Fitting a Minibinder to an Actinoporin

A proline in a proline-rich loop marks this site on the target, an actinoporin from eels (Anguilliformes). Three tyrosines from the first helix of a 64-residue minibinder gather around its ring.

Target sequence: MPGTAIASAVIAGTTASIHGGTLLNAITKQSLNAASRSVSIYLSNRSSNILINPQVYTYSGNCFEPPQPTLPKGVAEISFGSTSASSSGAVGVMTYDITEDQRTSLVRLAIMFSVPYNYNNYENWFALGLFDPYQACDESLYDMMYNKDGTFERGKAVGTEIRFQSGKFTLKGTMSPVAKAEMKVEFWDD

Starting binder: MKLIKIFYNQDGKPVLYVYKDDDGKLYLKQSNGEIFEVSDEVALSYIEYYLEMGYTLVNVDEEQ

A model of the two together, with the target as the first chain:
């Protein structure tokens, strides 16, 4: 469904495609500031590659500012958050395809984020990874990056940098431990 | 090289600039980045994405 000023219809545990006709709604920064749980993701593309075909899966919460395609030397600001008056976090995964030649995508970049509602039992976590280009952005990918091992690095969000490197590509990032979290991610080649 | 399109986000901030040169080559610039030459297919992909997400397109008119 087409977007509105307020994110709607994104159900926890549901995969949503930004390009496949599935609706992801963006909402204003004021709505994001009102959310009890949120994550603002600042992605800096420090590579010579284009990041294209963004996809999102939300386990809990909504997408507020969707991931944009990102040029070399460009940045994207992405955000997720809880809905007002709900027991939801900001939890999910997003992906990009990496293209060098503007024709093919041989690697899929993934960012998992978790700002849970229930801090008595959970805490903030994130993961950065590189997958083969057919890896779906869905509950299975989220579950793998949160609970299992794979082609990614997972870390507790305490401001300490995590890194994942595969071939010439490197992902680096930090995430804050607070309810309205900030994550900074850099993507490098070389 | 001429600016031909600007996309604005839902807060009214310009977020993508599209340029075309005399040879018909396309270039994109994000608001915080540098200009980058792109294929027609990549440019179309960006344009379609921004339209689908409800970003506002302004075509920069040129007098004849």
């Amino acid at each position: 469904m087409p977007g509105t000023a307020i994110a709607s219809a994104v159900i926890a545990g549901t995969t949503a495609s930004i390009h496949g006709g599935t609706l992801l709604n963006a909402i204003t920064k004021q709505s994001l500031n009102a959310a009890s749980r949120s994550v603002s993701i600042y992605l800096s593309n420090r590579s010579s590659n284009i990041l294209i075909n963004p996809q999102v899966y939300t386990y809990s919460g909504n997408c507020f500012e969707p991931p944009q395609p990102t040029l070399p030397k460009g940045v994207a600001e992405i955000s997720f958050g809880s809905t007002s008056a709900s027991s939801s976090g900001a939890v999910g995964v997003m992906t990009y395809d990496i293209t060098e030649d503007q024709r093919t995508s041989l690697v899929r970049l993934a960012i998992m984020f978790s700002v849970p509602y229930n801090y008595n039992n959970y805490e903030n976590w994130f993961a950065l990874g590189l997958f083969d280009p057919y890896q779906a952005c869905d509950e299975s990918l989220y579950d793998m990056m949160y609970n299992k091992d794979g082609t990614f690095e997972r870390g507790k969000a305490v401001g300490t940098e995590i890194r994942f490197q595969s071939g010439k590509f490197t992902l680096k990032g930090t995430m804050s431990p607070v309810a309205k979290a900030e994550m900074k991610v850099e993507f490098w080649d070389d | 090289m001429k600016l031909i399109k600007i996309f604005y986000n839902q807060d009214g901030k310009p977020v993508l600039y599209v340029y075309k040169d005399d040879d018909g080559k396309l270039y994109l610039k994000q608001s915080n980045g540098e200009i980058f030459e792109v294929s027609d297919e990549v440019a179309l992909s960006y344009i379609e994405y921004y339209l689908e997400m409800g970003y506002t397109l302004v075509n920069v008119d040129e007098e004849q």

That proline is target Pro69, and the binder tyrosines are Tyr46, Tyr49 and Tyr50. The target also offers nonpolar Ile50 and Leu71 and polar Glu65 and Gln102. Every structure and every gain or loss in binding described here is computed rather than measured. Each candidate is made from the best design so far, the baseline, and compared with it.

Candidate 1. Here lysine in place of Tyr55 lowers predicted binding. The tyrosine, in a binder loop, hydrogen-bonds to target Glu65, whereas lysine finds no lasting partner despite its complementary charge. The binder shifts and picks up packing against target Ile11 and Ile50, apparently too little to compensate. Tyr55 stays.

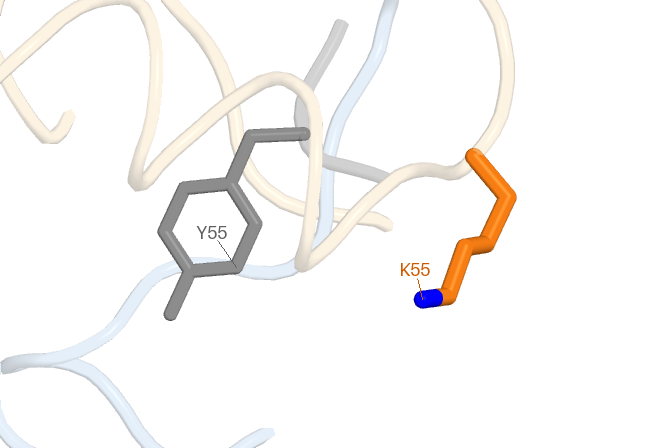
Lysine (orange) in place of Tyr55 (gray), with the old binder laid onto the new pose and no target residue (blue in other close-ups) near enough to draw. Throughout, dashed lines are the polar contacts of just the one model drawn; the description keeps to bonds found in a majority of the models.

Candidate 2. Against the baseline, phenylalanine in place of Tyr46 with arginine in place of Met53 likely wins on predicted binding. Both lie in the first helix. Phe46 gives up the hydroxyl's hydrogen bonds to the backbone of target Thr70 and Leu71, but packs against both residues and still covers Ile50 and Pro69. Arg53 keeps methionine's contact with target Pro66 and adds a salt bridge to Glu65 as the binder resettles. Either change could be responsible, and both are carried forward.

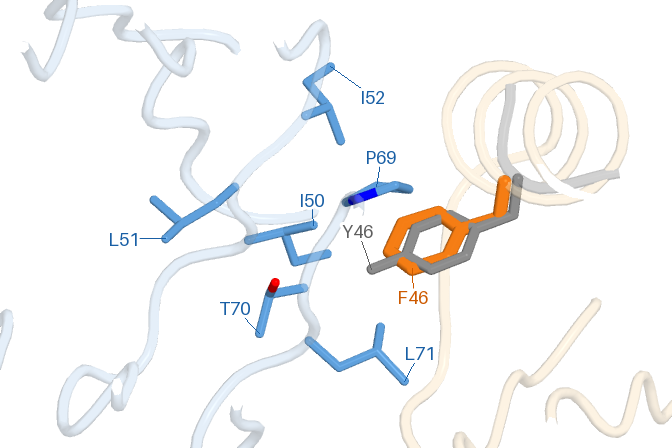
Phenylalanine in place of Tyr46 among target Ile50, Pro69, Thr70 and Leu71, with the old binder laid onto the new pose.

Candidate 3. Phenylalanine in place of Val38 with threonine in place of Arg53 yields a binder expected to grip the target far less firmly than the baseline. Val38, in a loop, only grazes target Ile50, Leu71 and Gln102, while Arg53 pairs with Glu65. The variant cannot be placed reliably, so its contacts are unknown. Crowding by the larger ring is one possible cause, and loss of the salt bridge another. Neither change is kept.

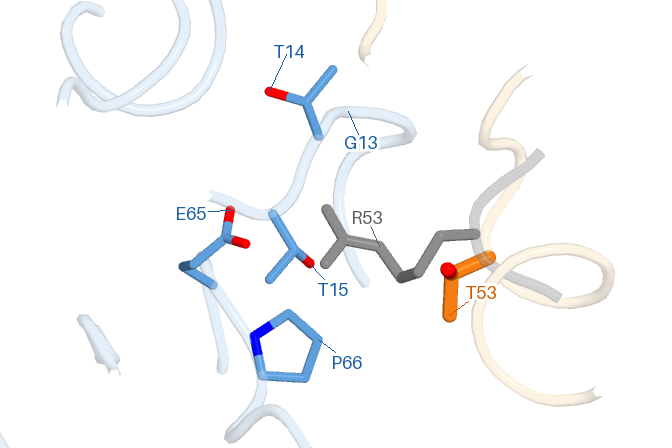
Threonine in place of Arg53 near target Glu65 and Pro66, with the variant laid onto the earlier pose.

Candidate 4. With valine in place of Ser39, the binder is predicted to bind more avidly. In the baseline this loop serine hardly reaches target Gln102. Valine packs against it, a backbone hydrogen bond seen in the starting design returns, and neighboring binder Val38 also settles against Gln102. The branched side chain plausibly steadies the loop in a suitable shape. Val39 joins the baseline.

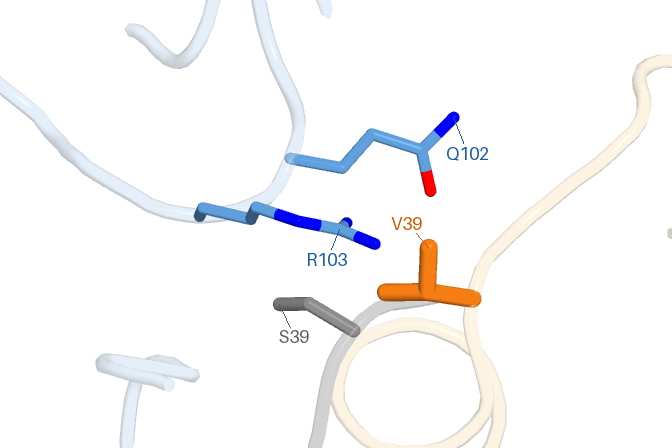
Valine in place of Ser39 beside target Gln102 and Arg103.

Candidate 5. When asparagine in place of Gln10 and leucine in place of Phe46 are set against the baseline, a large predicted advantage goes to the baseline. Loop residue 10 keeps its contacts with target Gly21 and Asn25 and adds a hydrogen bond to the Gly21 backbone. Leu46 retains target Pro69 and Leu71 but loses Ile50 and Thr70, and binder Val38 parts from Gln102 as the pose moves. Losing the broad ring seems the likelier cause, though it is not tested alone. Both changes are dropped.

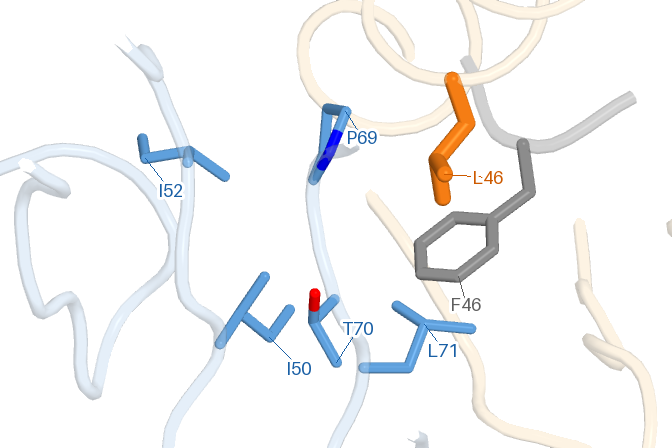
Leucine in place of Phe46 among target Ile50, Pro69, Thr70 and Leu71.

Candidate 6. Here tryptophan in place of Tyr49 raises predicted binding. The helix tyrosine lies against target Pro67, Gln68 and Pro69 and hydrogen-bonds to the backbone of Pro66 and Pro67. Tryptophan keeps that packing and the Pro67 bond while spreading onto Ile11, Pro54 and Pro66. Proline rings stack well on aromatic faces, so the larger indole probably suits this surface, and it can still donate a hydrogen bond. Trp49 is carried forward.

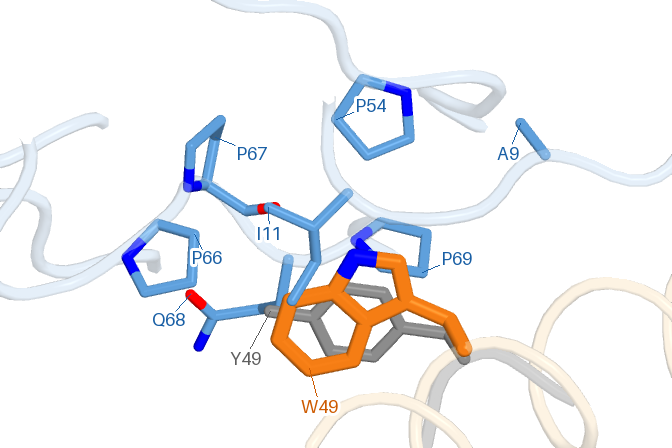
Tryptophan in place of Tyr49 among target Ile11, Pro54 and Pro66 through Pro69.

Candidate 7. Against the baseline, methionine in place of Gln30 likely loses on computed binding. From the binder's third strand, glutamine hydrogen-bonds to the backbone of target Pro69 and Leu71. Methionine rests against Gln68, Thr70 and Leu71 but makes neither bond, suggesting that this stretch of backbone needs a polar partner. Gln30 stays.

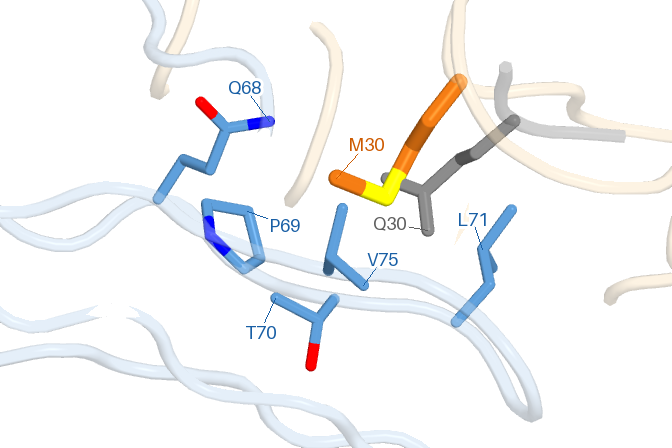
Methionine in place of Gln30 beside target Gln68 through Leu71.

Candidate 8. Threonine in place of Glu34 with phenylalanine in place of Trp49 yields a binder modelled to grip less firmly than the baseline. Loop residue 34 loses only a glancing contact with target Leu71. Phe49 still covers target Pro66 through Pro69 but loses Ile11, Pro54 and the hydrogen bond to Pro67. The smaller ring, which has no donor, is the more plausible cause, although the pairing leaves this open. Neither change is kept.

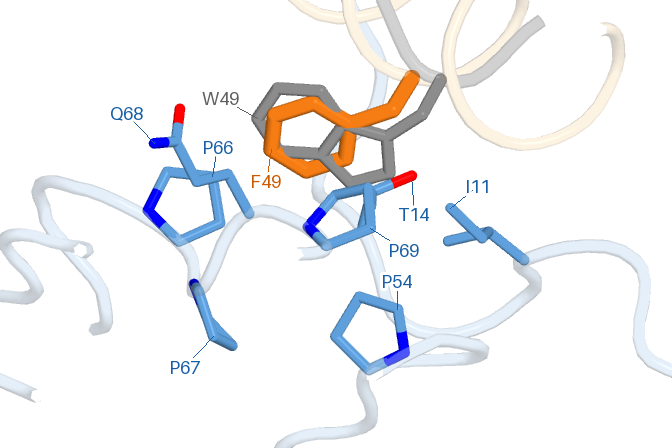
Phenylalanine in place of Trp49 near target Ile11, Pro54 and Pro66 through Pro69.

Candidate 9. With lysine in place of Arg53, the binder is expected to bind much as before. The salt bridge to target Glu65 disappears, and lysine makes no persistent contact. The bridge therefore seems to contribute little, perhaps because water competes well for these charges. The baseline keeps Arg53.

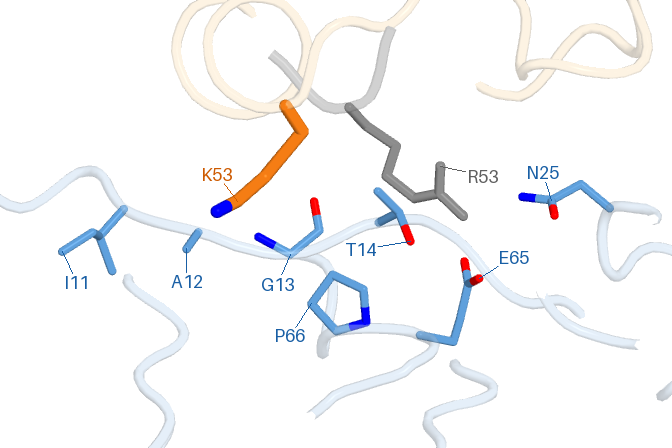
Lysine in place of Arg53 near target Glu65 and Pro66.

Candidate 10. Glutamine in place of Glu41, set against the baseline, gives a predicted tie. The helix glutamate only brushes target Met1, and glutamine holds no contact in the shifted pose. The charge apparently matters little here, and Glu41 remains.

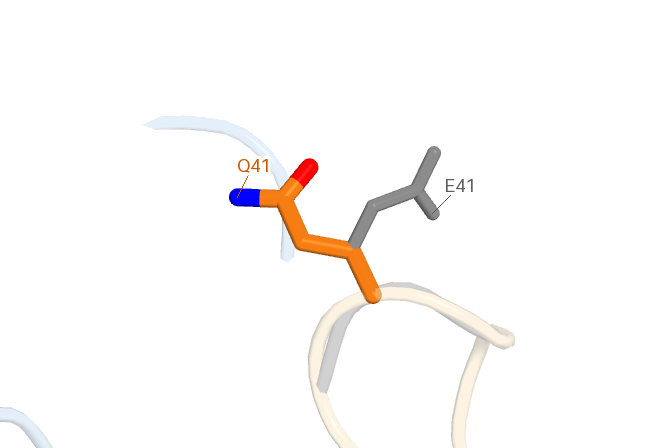
Glutamine in place of Glu41, with the old binder laid onto the new pose and no target residue near enough to draw.

Candidate 11. Here threonine in place of Trp49 lowers computed binding. Of the patch that tryptophan covers, threonine reaches only target Pro69, and the hydrogen bond to Pro67 is gone. This single change supports the inference that the proline-rich surface rewards a broad side chain. Trp49 stays.

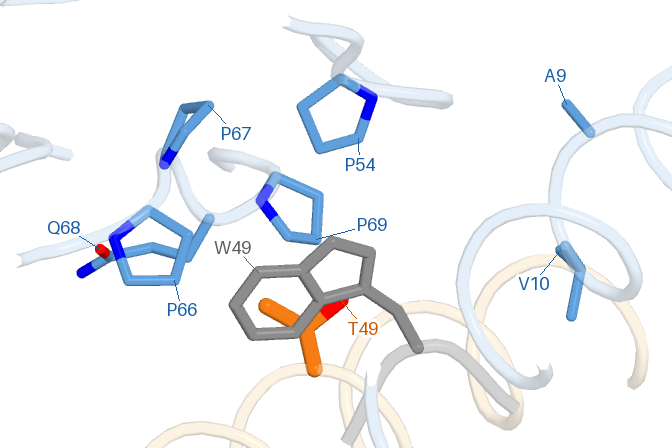
Threonine in place of Trp49 near target Pro54 and Pro66 through Pro69.

Candidate 12. Against the baseline, lysine in place of Glu48 likely ties on predicted binding. The helix glutamate hydrogen-bonds to target Ser8, whereas lysine has no regular partner. As the binder shifts, its Tyr50 gains a hydrogen bond to target Gln68. Either the Ser8 bond is worth little or the new one offsets it. Glu48 is retained.

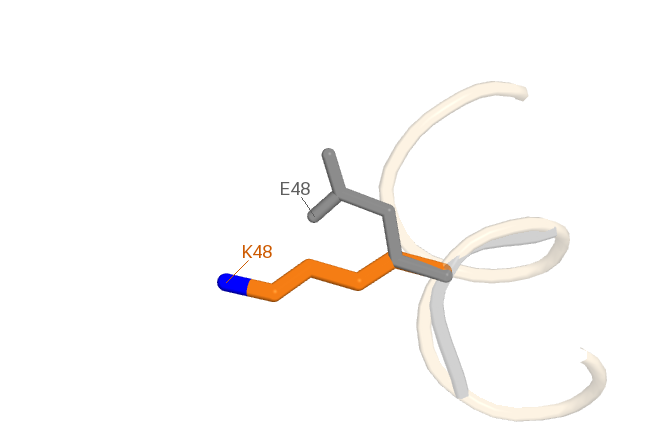
Lysine in place of Glu48, with the old binder laid onto the new pose and no target residue near enough to draw.

Candidate 13. Arginine in place of Glu52 yields a binder predicted to grip about as firmly as the baseline. Neither side chain at this helix position engages the target consistently, which probably explains why reversing the charge is tolerated. The baseline is unchanged.

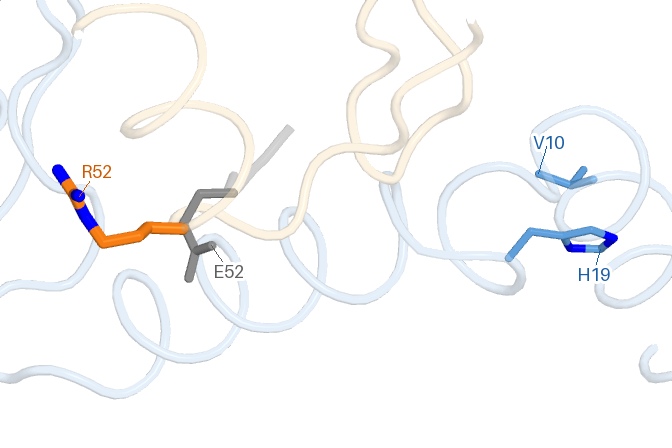
Arginine in place of Glu52, with target Val10 and His19.

Candidate 14. With histidine in place of Glu41, the modelled binder may well bind just as before. A marginal contact with target Met1 gives way to a hydrogen bond with the backbone of Gln102. The new bond brings no evident benefit, possibly because it merely replaces bonds to water. Glu41 stays.

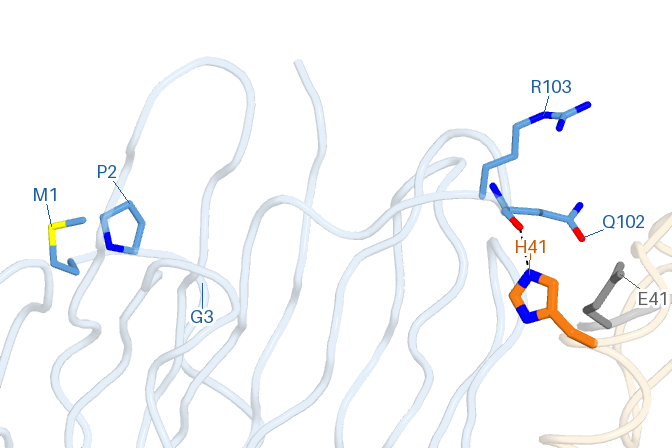
Histidine in place of Glu41 near target Met1 and Gln102.

Candidate 15. When tyrosine in place of Phe46 and leucine in place of Glu48 are set against the baseline, the predicted advantage goes to the baseline. Tyr46 packs against target Ile50, Ile52, Pro69 and Leu71 and adds hydrogen bonds to the backbone of Leu51, Thr70 and Leu71. Leu48 loses the bond to target Ser8, a loss that was tolerated with lysine. The contacts alone do not explain the result: burying a hydroxyl may be costly, as may exposing a leucine. Both changes are dropped.

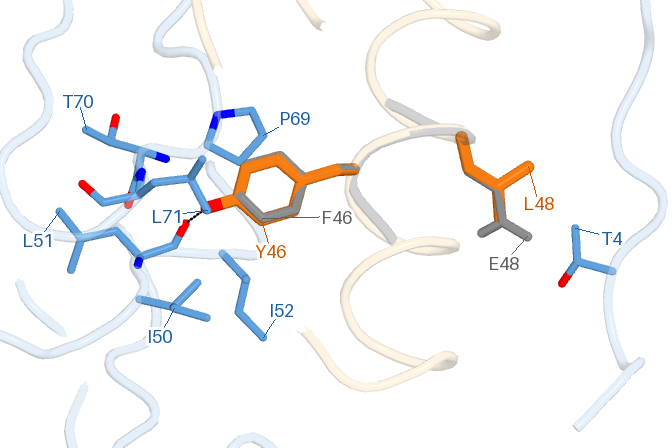
Tyrosine in place of Phe46 and leucine in place of Glu48, with target Ile50 through Ile52 and Pro69 through Leu71, and the old binder laid onto the new pose.

Candidate 16. Here arginine in place of Glu52 with aspartate in place of Arg53 keeps predicted binding roughly steady. Arg52 just skims target Pro66, Asp53 loses the salt bridge to Glu65, and the shifted binder brings Phe46 against target Ile52. Compensation is possible, but the bridge again appears dispensable. Neither change is adopted.

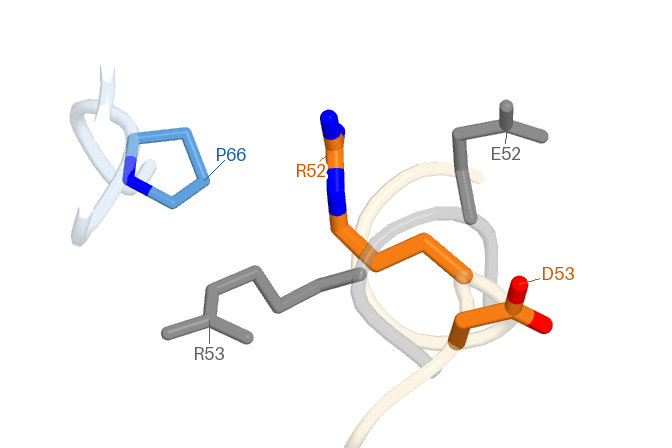
Arginine in place of Glu52 and aspartate in place of Arg53 near target Pro66, with the old binder laid onto the new pose.

The best design overall is candidate 6, which carries Val39, Phe46, Trp49 and Arg53. It is predicted to bind far better than the starting binder, and its interface is modelled with confidence.

Final binder: MKLIKIFYNQDGKPVLYVYKDDDGKLYLKQSNGEIFEVVDEVALSFIEWYLERGYTLVNVDEEQ

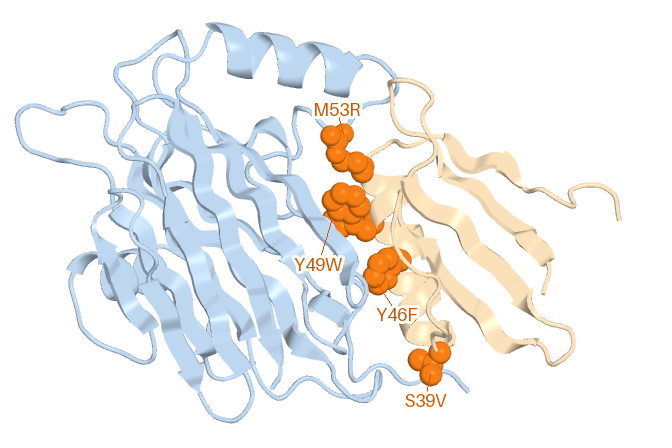
The whole final complex, with the target pale blue, the binder pale orange and the side chains that differ from the start as orange spheres.

For this target, the predictions favor a binder that covers the loop from Pro66 to Leu71 with aromatic rings and offers its backbone selected hydrogen bonds. Binder position 49 does best with tryptophan, which spans the prolines and bonds to target Pro67. Position 46 appears to prefer phenylalanine across target Ile50 and Leu71, although it is only ever changed alongside another residue. Binder Leu28, Phe36 and Val42, never varied, complete that nonpolar patch. The predictions also favor glutamine at 30 for the target backbone, valine at 39 against target Gln102, and tyrosine over lysine at 55.

They argue against smaller side chains at 49, a nonpolar replacement at 30 and, less certainly, leucine or tyrosine at 46 or a bulky ring at 38. Binder positions 41, 48, 52 and 53 tolerate changes of charge, so an extra salt bridge or hydrogen bond there is not in itself a reason to expect tighter binding.